Mutating a minibinder against LldG

The target was L-lactate dehydrogenase complex protein LldG from Bacteroidales, or possibly one domain of it: MNSREKILKKIKSFPIEKTPMPKFDVKAIASEDRIEAFKQSVKVVGGQAVMLKDYGTIDNLVTVLFPDVKRIATNLEGINCATENPDNFSMASMLNGVDVGIVEGHFGVVENGAVWVTQAMKHKALYFISEALIVILDADQLVETMHEAYKREEVYGDYEYGCFISGPSKTADIEQALVIGAHGAKAVTIVLT

The starting design was a 63-residue minibinder: MIIIDFPRKKGKASPEERKELEELIDYYMPLLYQAKSSQEYQEIRKLFQKEWQEIVEKYAALN

Computed backbone of the complex, before any changes:
Amino acid sequence: MNSREKILKKIKSFPIEKTPMPKFDVKAIASEDRIEAFKQSVKVVGGQAVMLKDYGTIDNLVTVLFPDVKRIATNLEGINCATENPDNFSMASMLNGVDVGIVEGHFGVVENGAVWVTQAMKHKALYFISEALIVILDADQLVETMHEAYKREEVYGDYEYGCFISGPSKTADIEQALVIGAHGAKAVTIVLT
Amino acid sequence: MIIIDFPRKKGKASPEERKELEELIDYYMPLLYQAKSSQEYQEIRKLFQKEWQEIVEKYAALN
Repeated sequence: MNSREKILKKIKSFPIEKTPMPKFDVKAIASEDRIEAFKQSVKVVGGQAVMLKDYGTIDNLVTVLFPDVKRIATNLEGINCATENPDNFSMASMLNGVDVGIVEGHFGVVENGAVWVTQAMKHKALYFISEALIVILDADQLVETMHEAYKREEVYGDYEYGCFISGPSKTADIEQALVIGAHGAKAVTIVLT
Repeated sequence: MIIIDFPRKKGKASPEERKELEELIDYYMPLLYQAKSSQEYQEIRKLFQKEWQEIVEKYAALN
């Protein structure tokens, strides 16, 4: 009798109810509540979520939130404050010392403030090695639960690496949280568009 | 903080792989939501993650 069978047998000794259906047809009202709930979940896990419209542009947002930084890395087009494109680096270690990384996320999860990302750049270390990470996210791409999140089409798409990111790295205790062997970002800002 | 990913190997998931993964999700997510302690939650999550990876590797080997 293996350990899986023992664990599940112990757990199954309690009645398990069906997971509630989280969907409703009142989309407009649910969308506004969903955005606010997502922002709160991001705050709970130590990050922040802001609306791009409150800043106008990514450049202004970065200037306001990160006024004294030296290295801003992204491969996204149209971000004038960026100092470097890490796709031009021959080695991921050249990302050491980046103050702000700017990336895109596919969707967010209200339950835990997570954002689904897939590797959209040469060095996935960009997600984890910078002091601060900015994740640009379409405000219409929010799901309520991780149950729904795992069923999103983006999880089954064509990519080599994907993960959920929920908030910044906590103080140095994340022994297995780092996919690439580096600590996660110390600050995470979700920019909702 | 990184939530543990469940990476797939490259390429779009086949309907068969997706069906198995969705059945796994439907099995484990209620157990995770009803966990009585942090320890029980982590035990269930480790099983879910292990079995997810086994399915992914099964379908990668069929290429």

At the site, the binder's N-terminal strand paired with a target strand around F164 and S166. The binder loop that followed ran past target Y156 to D158, and two binder helices covered a patch formed by target M146, H147, Y150 and K151. They also met the target's N-terminal helix, from R4 to K12. All structures and binding changes here were computed from predicted interfaces, not measured.

Each design was made from the best one so far, called the baseline, and compared with it. Mutations always refer to the binder.

1. D26->Q, in the first helix, was predicted to weaken binding. The aspartate had made a hydrogen bond to target H147 and a salt bridge with target K151, whereas glutamine found no lasting partner. An amide can still form hydrogen bonds, but it is neutral and here sat on a longer side chain, so both charge and reach may have mattered.

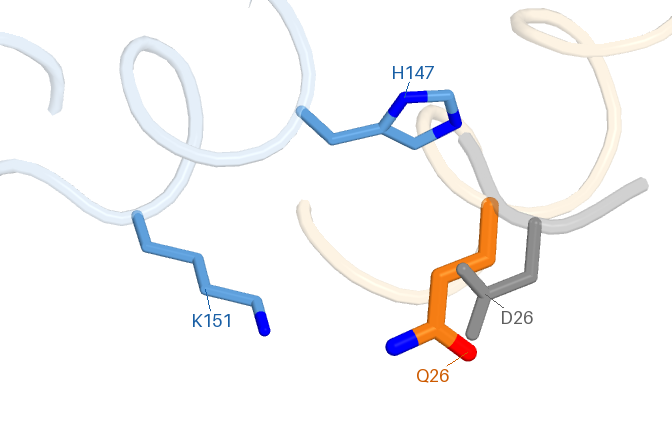
D26->Q beside target H147 and K151, with the old side chain in gray, the new one in orange and target residues in blue. Throughout, dashed lines are the polar contacts of just the one model drawn; the text counts only contacts that most of the models share.

2. M29->W, about a turn further along that helix, was expected to hurt. Tryptophan lay against target M146, H147 and Y150, just as methionine had. Nearby, however, binder I25 left target K151 and binder Y33 lost its hydrogen bond to the target H147 backbone. The bulky indole may have fitted only by displacing its neighbors.

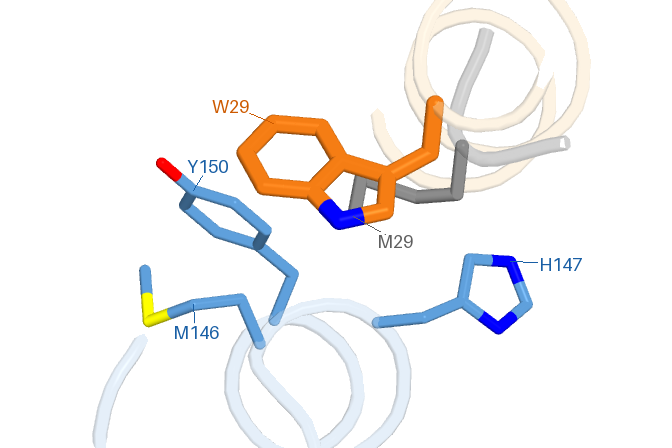
M29->W with target M146, H147 and Y150.

3. M29->F was predicted to be harmless but no improvement, so the baseline stayed. Phenylalanine covered the same target residues, M146, H147 and Y150. Binder I25 again lost touch with target K151, but this time the hydrogen bonds of binder Y33 survived. The patch seemed to accommodate a phenyl ring more easily than an indole.

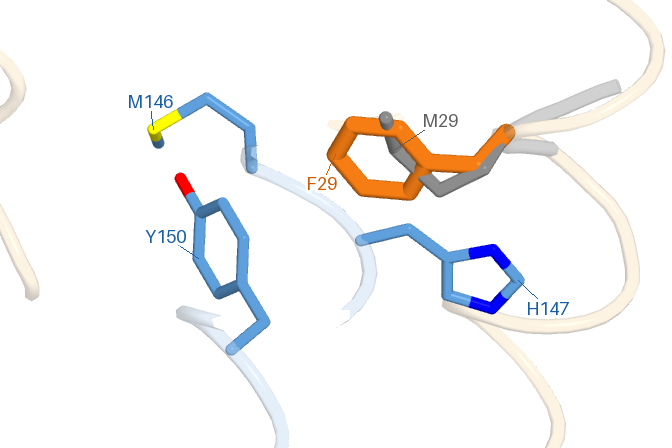
M29->F next to target M146, H147 and Y150.

4. D5->N/E22->Q was computed to be unfavorable. On the strand, D5 had hydrogen-bonded to target Y161, while N5 only grazed Y161, G162 and C163. In the first helix, Q22 replaced the marginal contacts of E22 with hydrogen bonds to target Y156 and the Y150 backbone. Those gains came alongside the loss of the salt bridge from binder D26 to target K151, and neither mutation could be blamed alone.

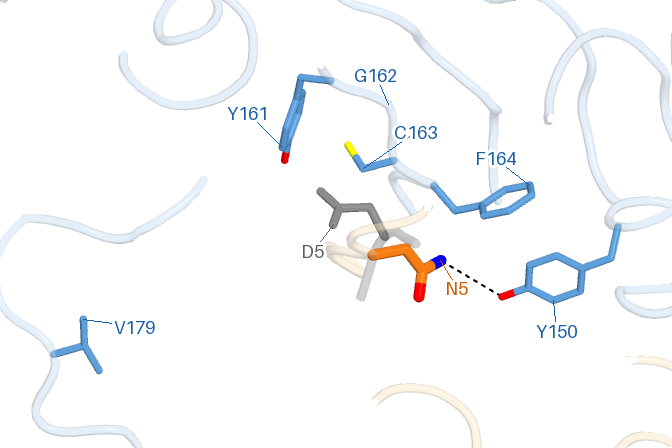
D5->N among target Y150, Y161, G162, C163 and F164.

5. E40->Q, in the second helix, was expected to make little difference and was not kept. Glutamate and glutamine both rested against target I11. They are nearly the same shape, and a contact with isoleucine presumably had no use for the charge.

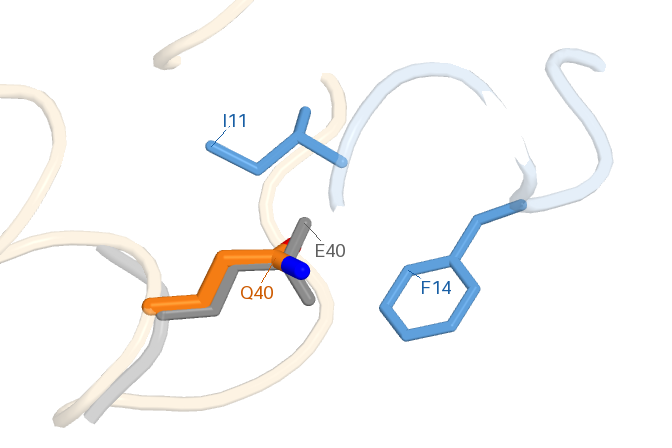
E40->Q near target I11 and F14.

6. R18->N was predicted to diminish binding sharply. From early in the first helix, arginine had hydrogen-bonded to the backbone of target K151, formed a salt bridge with E153 and leaned on Y156. Asparagine retained only the Y156 contact. The binder shifted, and its loop residues R8 and A13 lost contacts too. A short, neutral side chain probably could not replace a long, charged anchor.

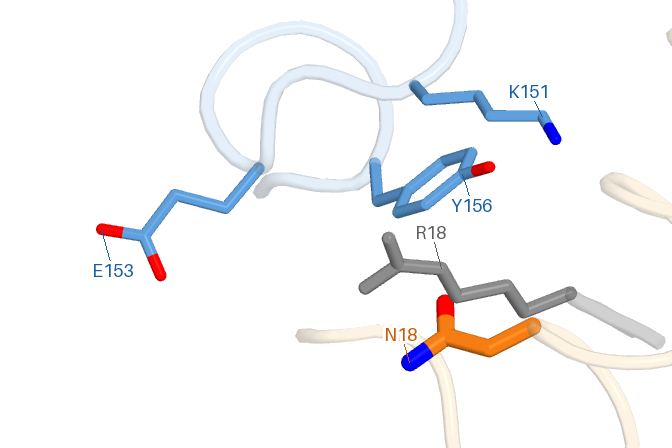
R18->N with target K151, E153 and Y156.

7. I25->Y/E40->K was predicted to be harmful. I25 had nestled among target H147, Y150 and K151, but tyrosine touched only Y150, and K40 gave up the contact with target I11. The binder moved, breaking backbone hydrogen bonds from its strand to target F164 and S166. An oversized ring at position 25 was a plausible cause, although the charge reversal at 40 could have contributed.

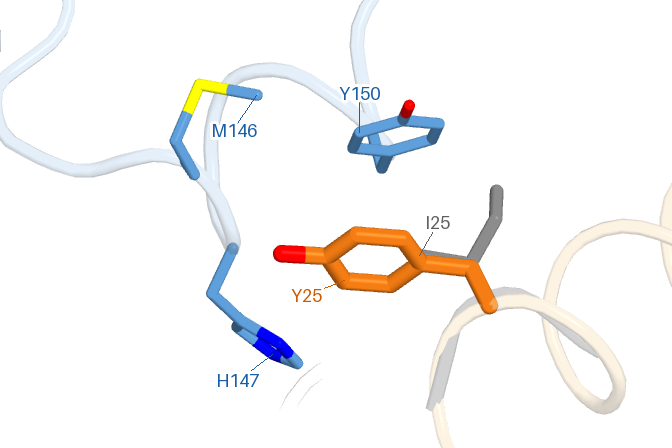
I25->Y with target M146, H147 and Y150, the old binder overlaid on the new pose.

8. F6->I, on the strand, was predicted to strengthen binding, and this design became the baseline. Phenylalanine had touched target Y150. Isoleucine instead met target W116, and its backbone hydrogen-bonded to that of target G162. Beta-branched residues suit extended strands, so it may have encouraged the pairing while still supplying a hydrophobic contact.

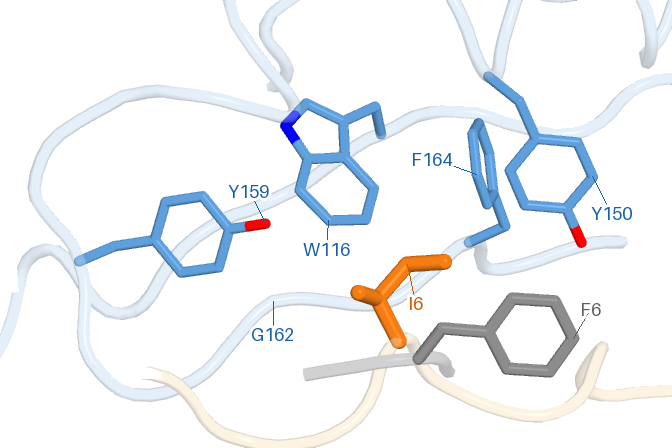
F6->I among target W116, Y150, Y159, G162 and F164.

9. I6->S was computed to be unfavorable against the new baseline. Serine preserved the backbone bond to target G162 and both touched and hydrogen-bonded to target Y159, but the W116 contact disappeared. This suggested that backbone pairing was only part of what isoleucine offered, and that a new polar bond did not repay the lost nonpolar packing.

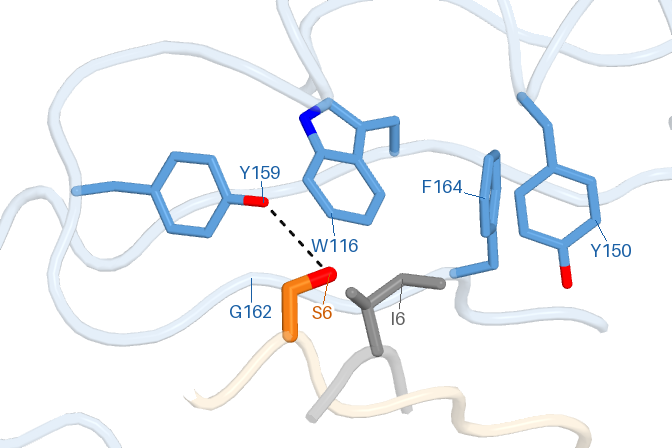
I6->S among target W116, Y150, Y159, G162 and F164.

10. K12->P, in the loop, was expected to help and was carried forward with I6. Lysine had contacted target G157, and proline lay against both G157 and D158. At the binder's tip, M1 picked up target G167 and A185, while I2 took over its backbone bond to target S166. Proline restricts the backbone and may have held the loop in a shape that matched the target.

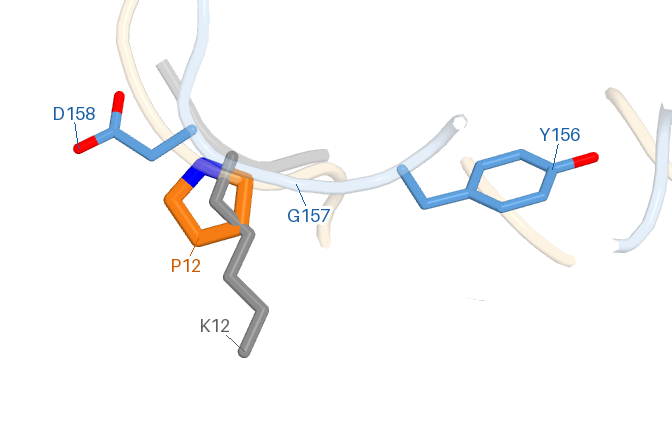
K12->P beside target Y156, G157 and D158.

11. Y33->R, late in the first helix, was predicted to weaken binding greatly. Tyrosine had lain against target E111 and hydrogen-bonded to both E111 and the H147 backbone. Arginine formed a salt bridge with E111, and its backbone bonded to target K23, but the link to H147 was gone. Complementary charge was apparently a poor substitute for a rigid ring whose hydroxyl connected separate parts of the target.

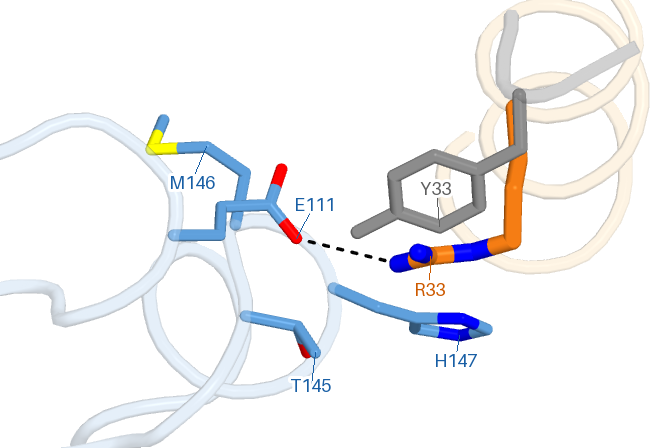
Y33->R with target E111, T145, M146 and H147.

12. D26->L/Y27->H was predicted to diminish binding. Leucine still touched target H147, but could make neither the hydrogen bond to it nor the salt bridge with target K151. Y27 had only brushed target R4 and L8 in this baseline, and histidine made no consistent contact. The binder also shifted, rearranging its strand tip. The lost aspartate interactions looked the likelier cause, though the pair did not separate the effects.

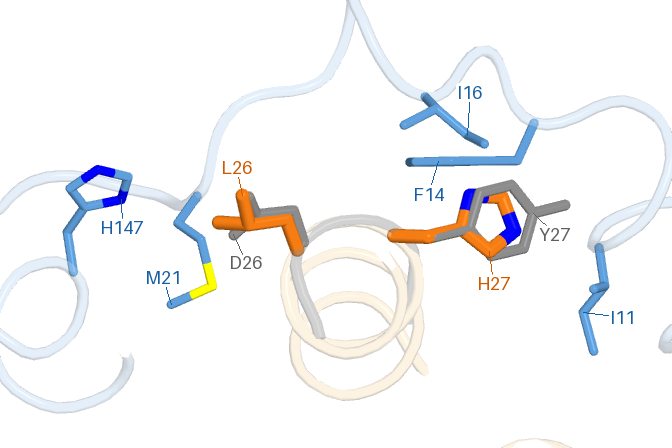
D26->L/Y27->H with target I11, F14, I16, M21 and H147, the old binder overlaid on the new pose.

13. E40->D was computed to be about neutral, leaving the baseline unchanged. Aspartate stayed against target I11 and added packing and a salt bridge with target K10. The contacts did not explain the lack of benefit, although exposed salt bridges often contribute little because water competes for both partners.

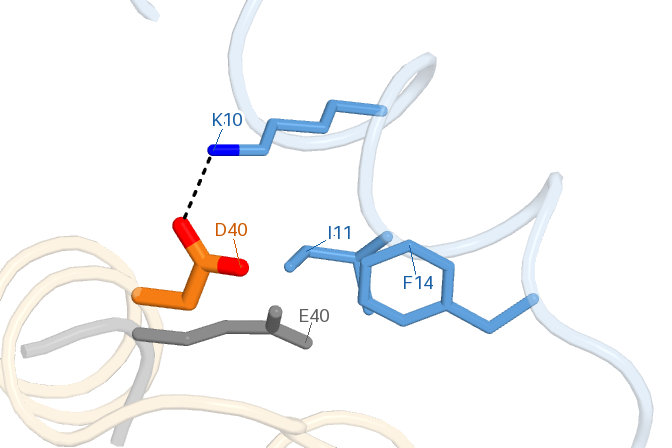
E40->D near target K10, I11 and F14.

14. D26->S was expected to hurt badly. Serine held neither target H147 nor K151, and the binder moved, with its M1 leaving target F128, I165 and A185. Glutamine, leucine and serine differ widely in size and polarity, but all lack a carboxylate, which pointed to that group as the useful feature of D26.

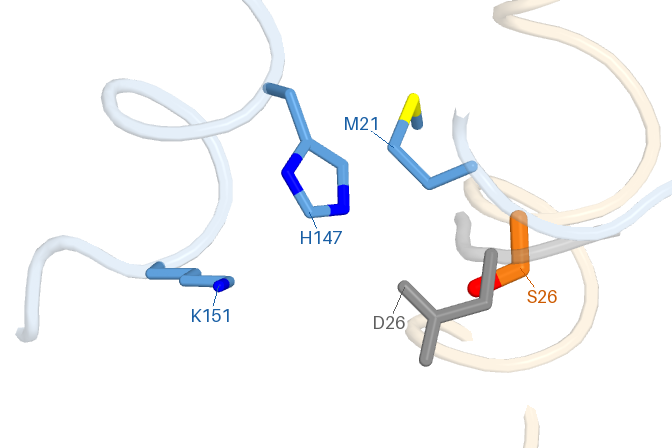
D26->S with target M21, H147 and K151.

15. I4->M/K58->Y was predicted to boost binding, and both mutations joined the baseline. M4 kept the backbone bond to target F164, but its side chain lay on target Y150 where isoleucine had lain on F164. In the second helix, Y58 settled against target R4, whereas lysine had had no stable partner. Methionine's flexible reach and the tendency of aromatic rings to pack with arginine could both have helped. The binder also shifted, and the credit could not be divided.

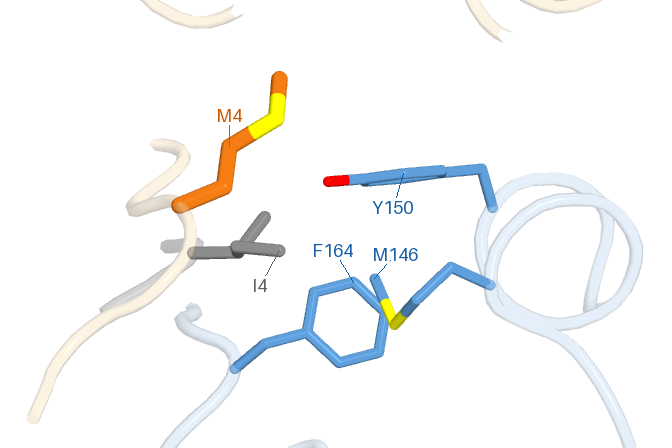
I4->M beside target M146, Y150 and F164.

16. M1->R was predicted to be harmless, without a gain, and was not adopted. Arginine retained the backbone hydrogen bonds to target S166 and G167 but not the one to P168. In this baseline the first residue engaged the target through its main chain, which probably explained why such a different side chain was tolerated.

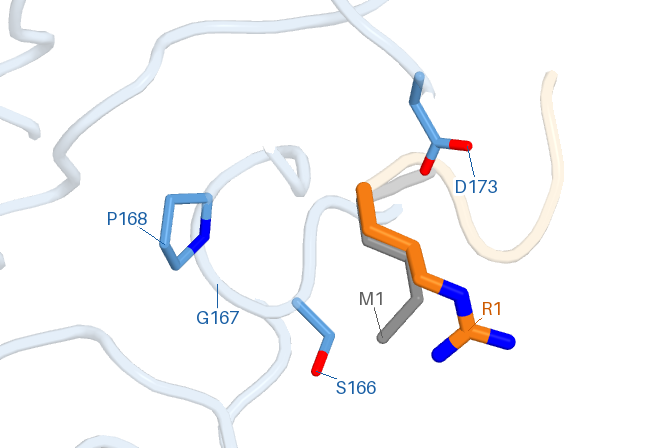
M1->R near target S166, G167, P168 and D173.

17. Y27->K/M29->F was computed to be strongly unfavorable. In the baseline's shifted pose, Y27 had sat among target K10, I11, F14 and I16, and lysine lost all of that packing. F29 maintained the contacts with target M146, H147 and Y150. Since M29->F alone had been neutral in design 3, placing a positive charge by a mostly hydrophobic patch and another lysine was the likelier problem, though that earlier comparison used a different baseline.

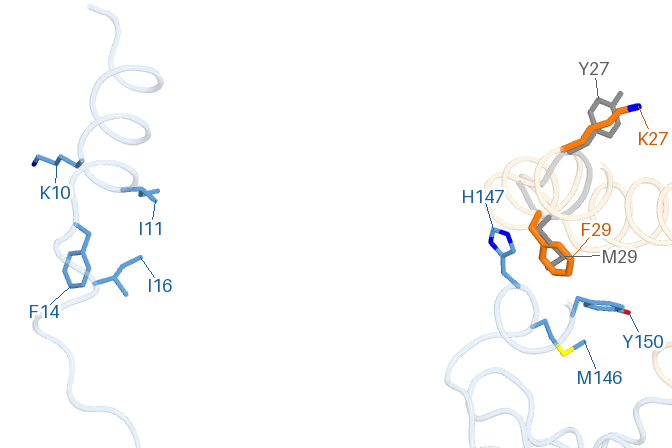
Y27->K/M29->F with target K10, I11, F14, I16, M146, H147 and Y150.

The best overall was design 15, which carried I4->M/F6->I/K12->P/K58->Y and was predicted to bind far better than the start, with a confidently modelled interface. Its sequence was: MIIMDIPRKKGPASPEERKELEELIDYYMPLLYQAKSSQEYQEIRKLFQKEWQEIVEYYAALN

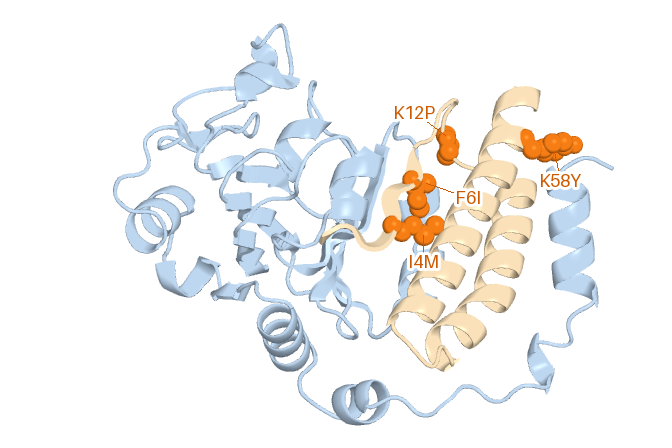
The whole final complex, with the target in pale blue, the binder in pale orange and side chains that differ from the start as orange spheres.

Taken together, the predictions favored a binder strand paired along target G162 to P168, with hydrophobic side chains reaching nearby aromatic residues. At binder position 6, isoleucine against target W116 was preferred to phenylalanine or serine. Proline suited loop position 12, beside target G157 and D158. Binder M4 on target Y150 and binder Y58 on target R4 were favored as a pair.

In the first helix, the predictions favored keeping specific polar anchors: a long, positive R18 for target E153 and the K151 backbone, an acidic D26 for target H147 and K151, and the ring and hydroxyl of Y33 for target E111 and H147. Each had a single replacement that was predicted to be very harmful. Between them, the preference was for packing residues, with methionine or phenylalanine at 29 and, on the evidence of paired mutations only, isoleucine at 25 and tyrosine at 27.

Binder position 1 tolerated arginine and position 40 tolerated glutamine or aspartate, with no predicted gain. The changes to avoid were shortening or neutralizing the charged anchors, crowding the patch around target H147 with tryptophan, and giving up well-fitted packing for a new hydrogen bond or salt bridge.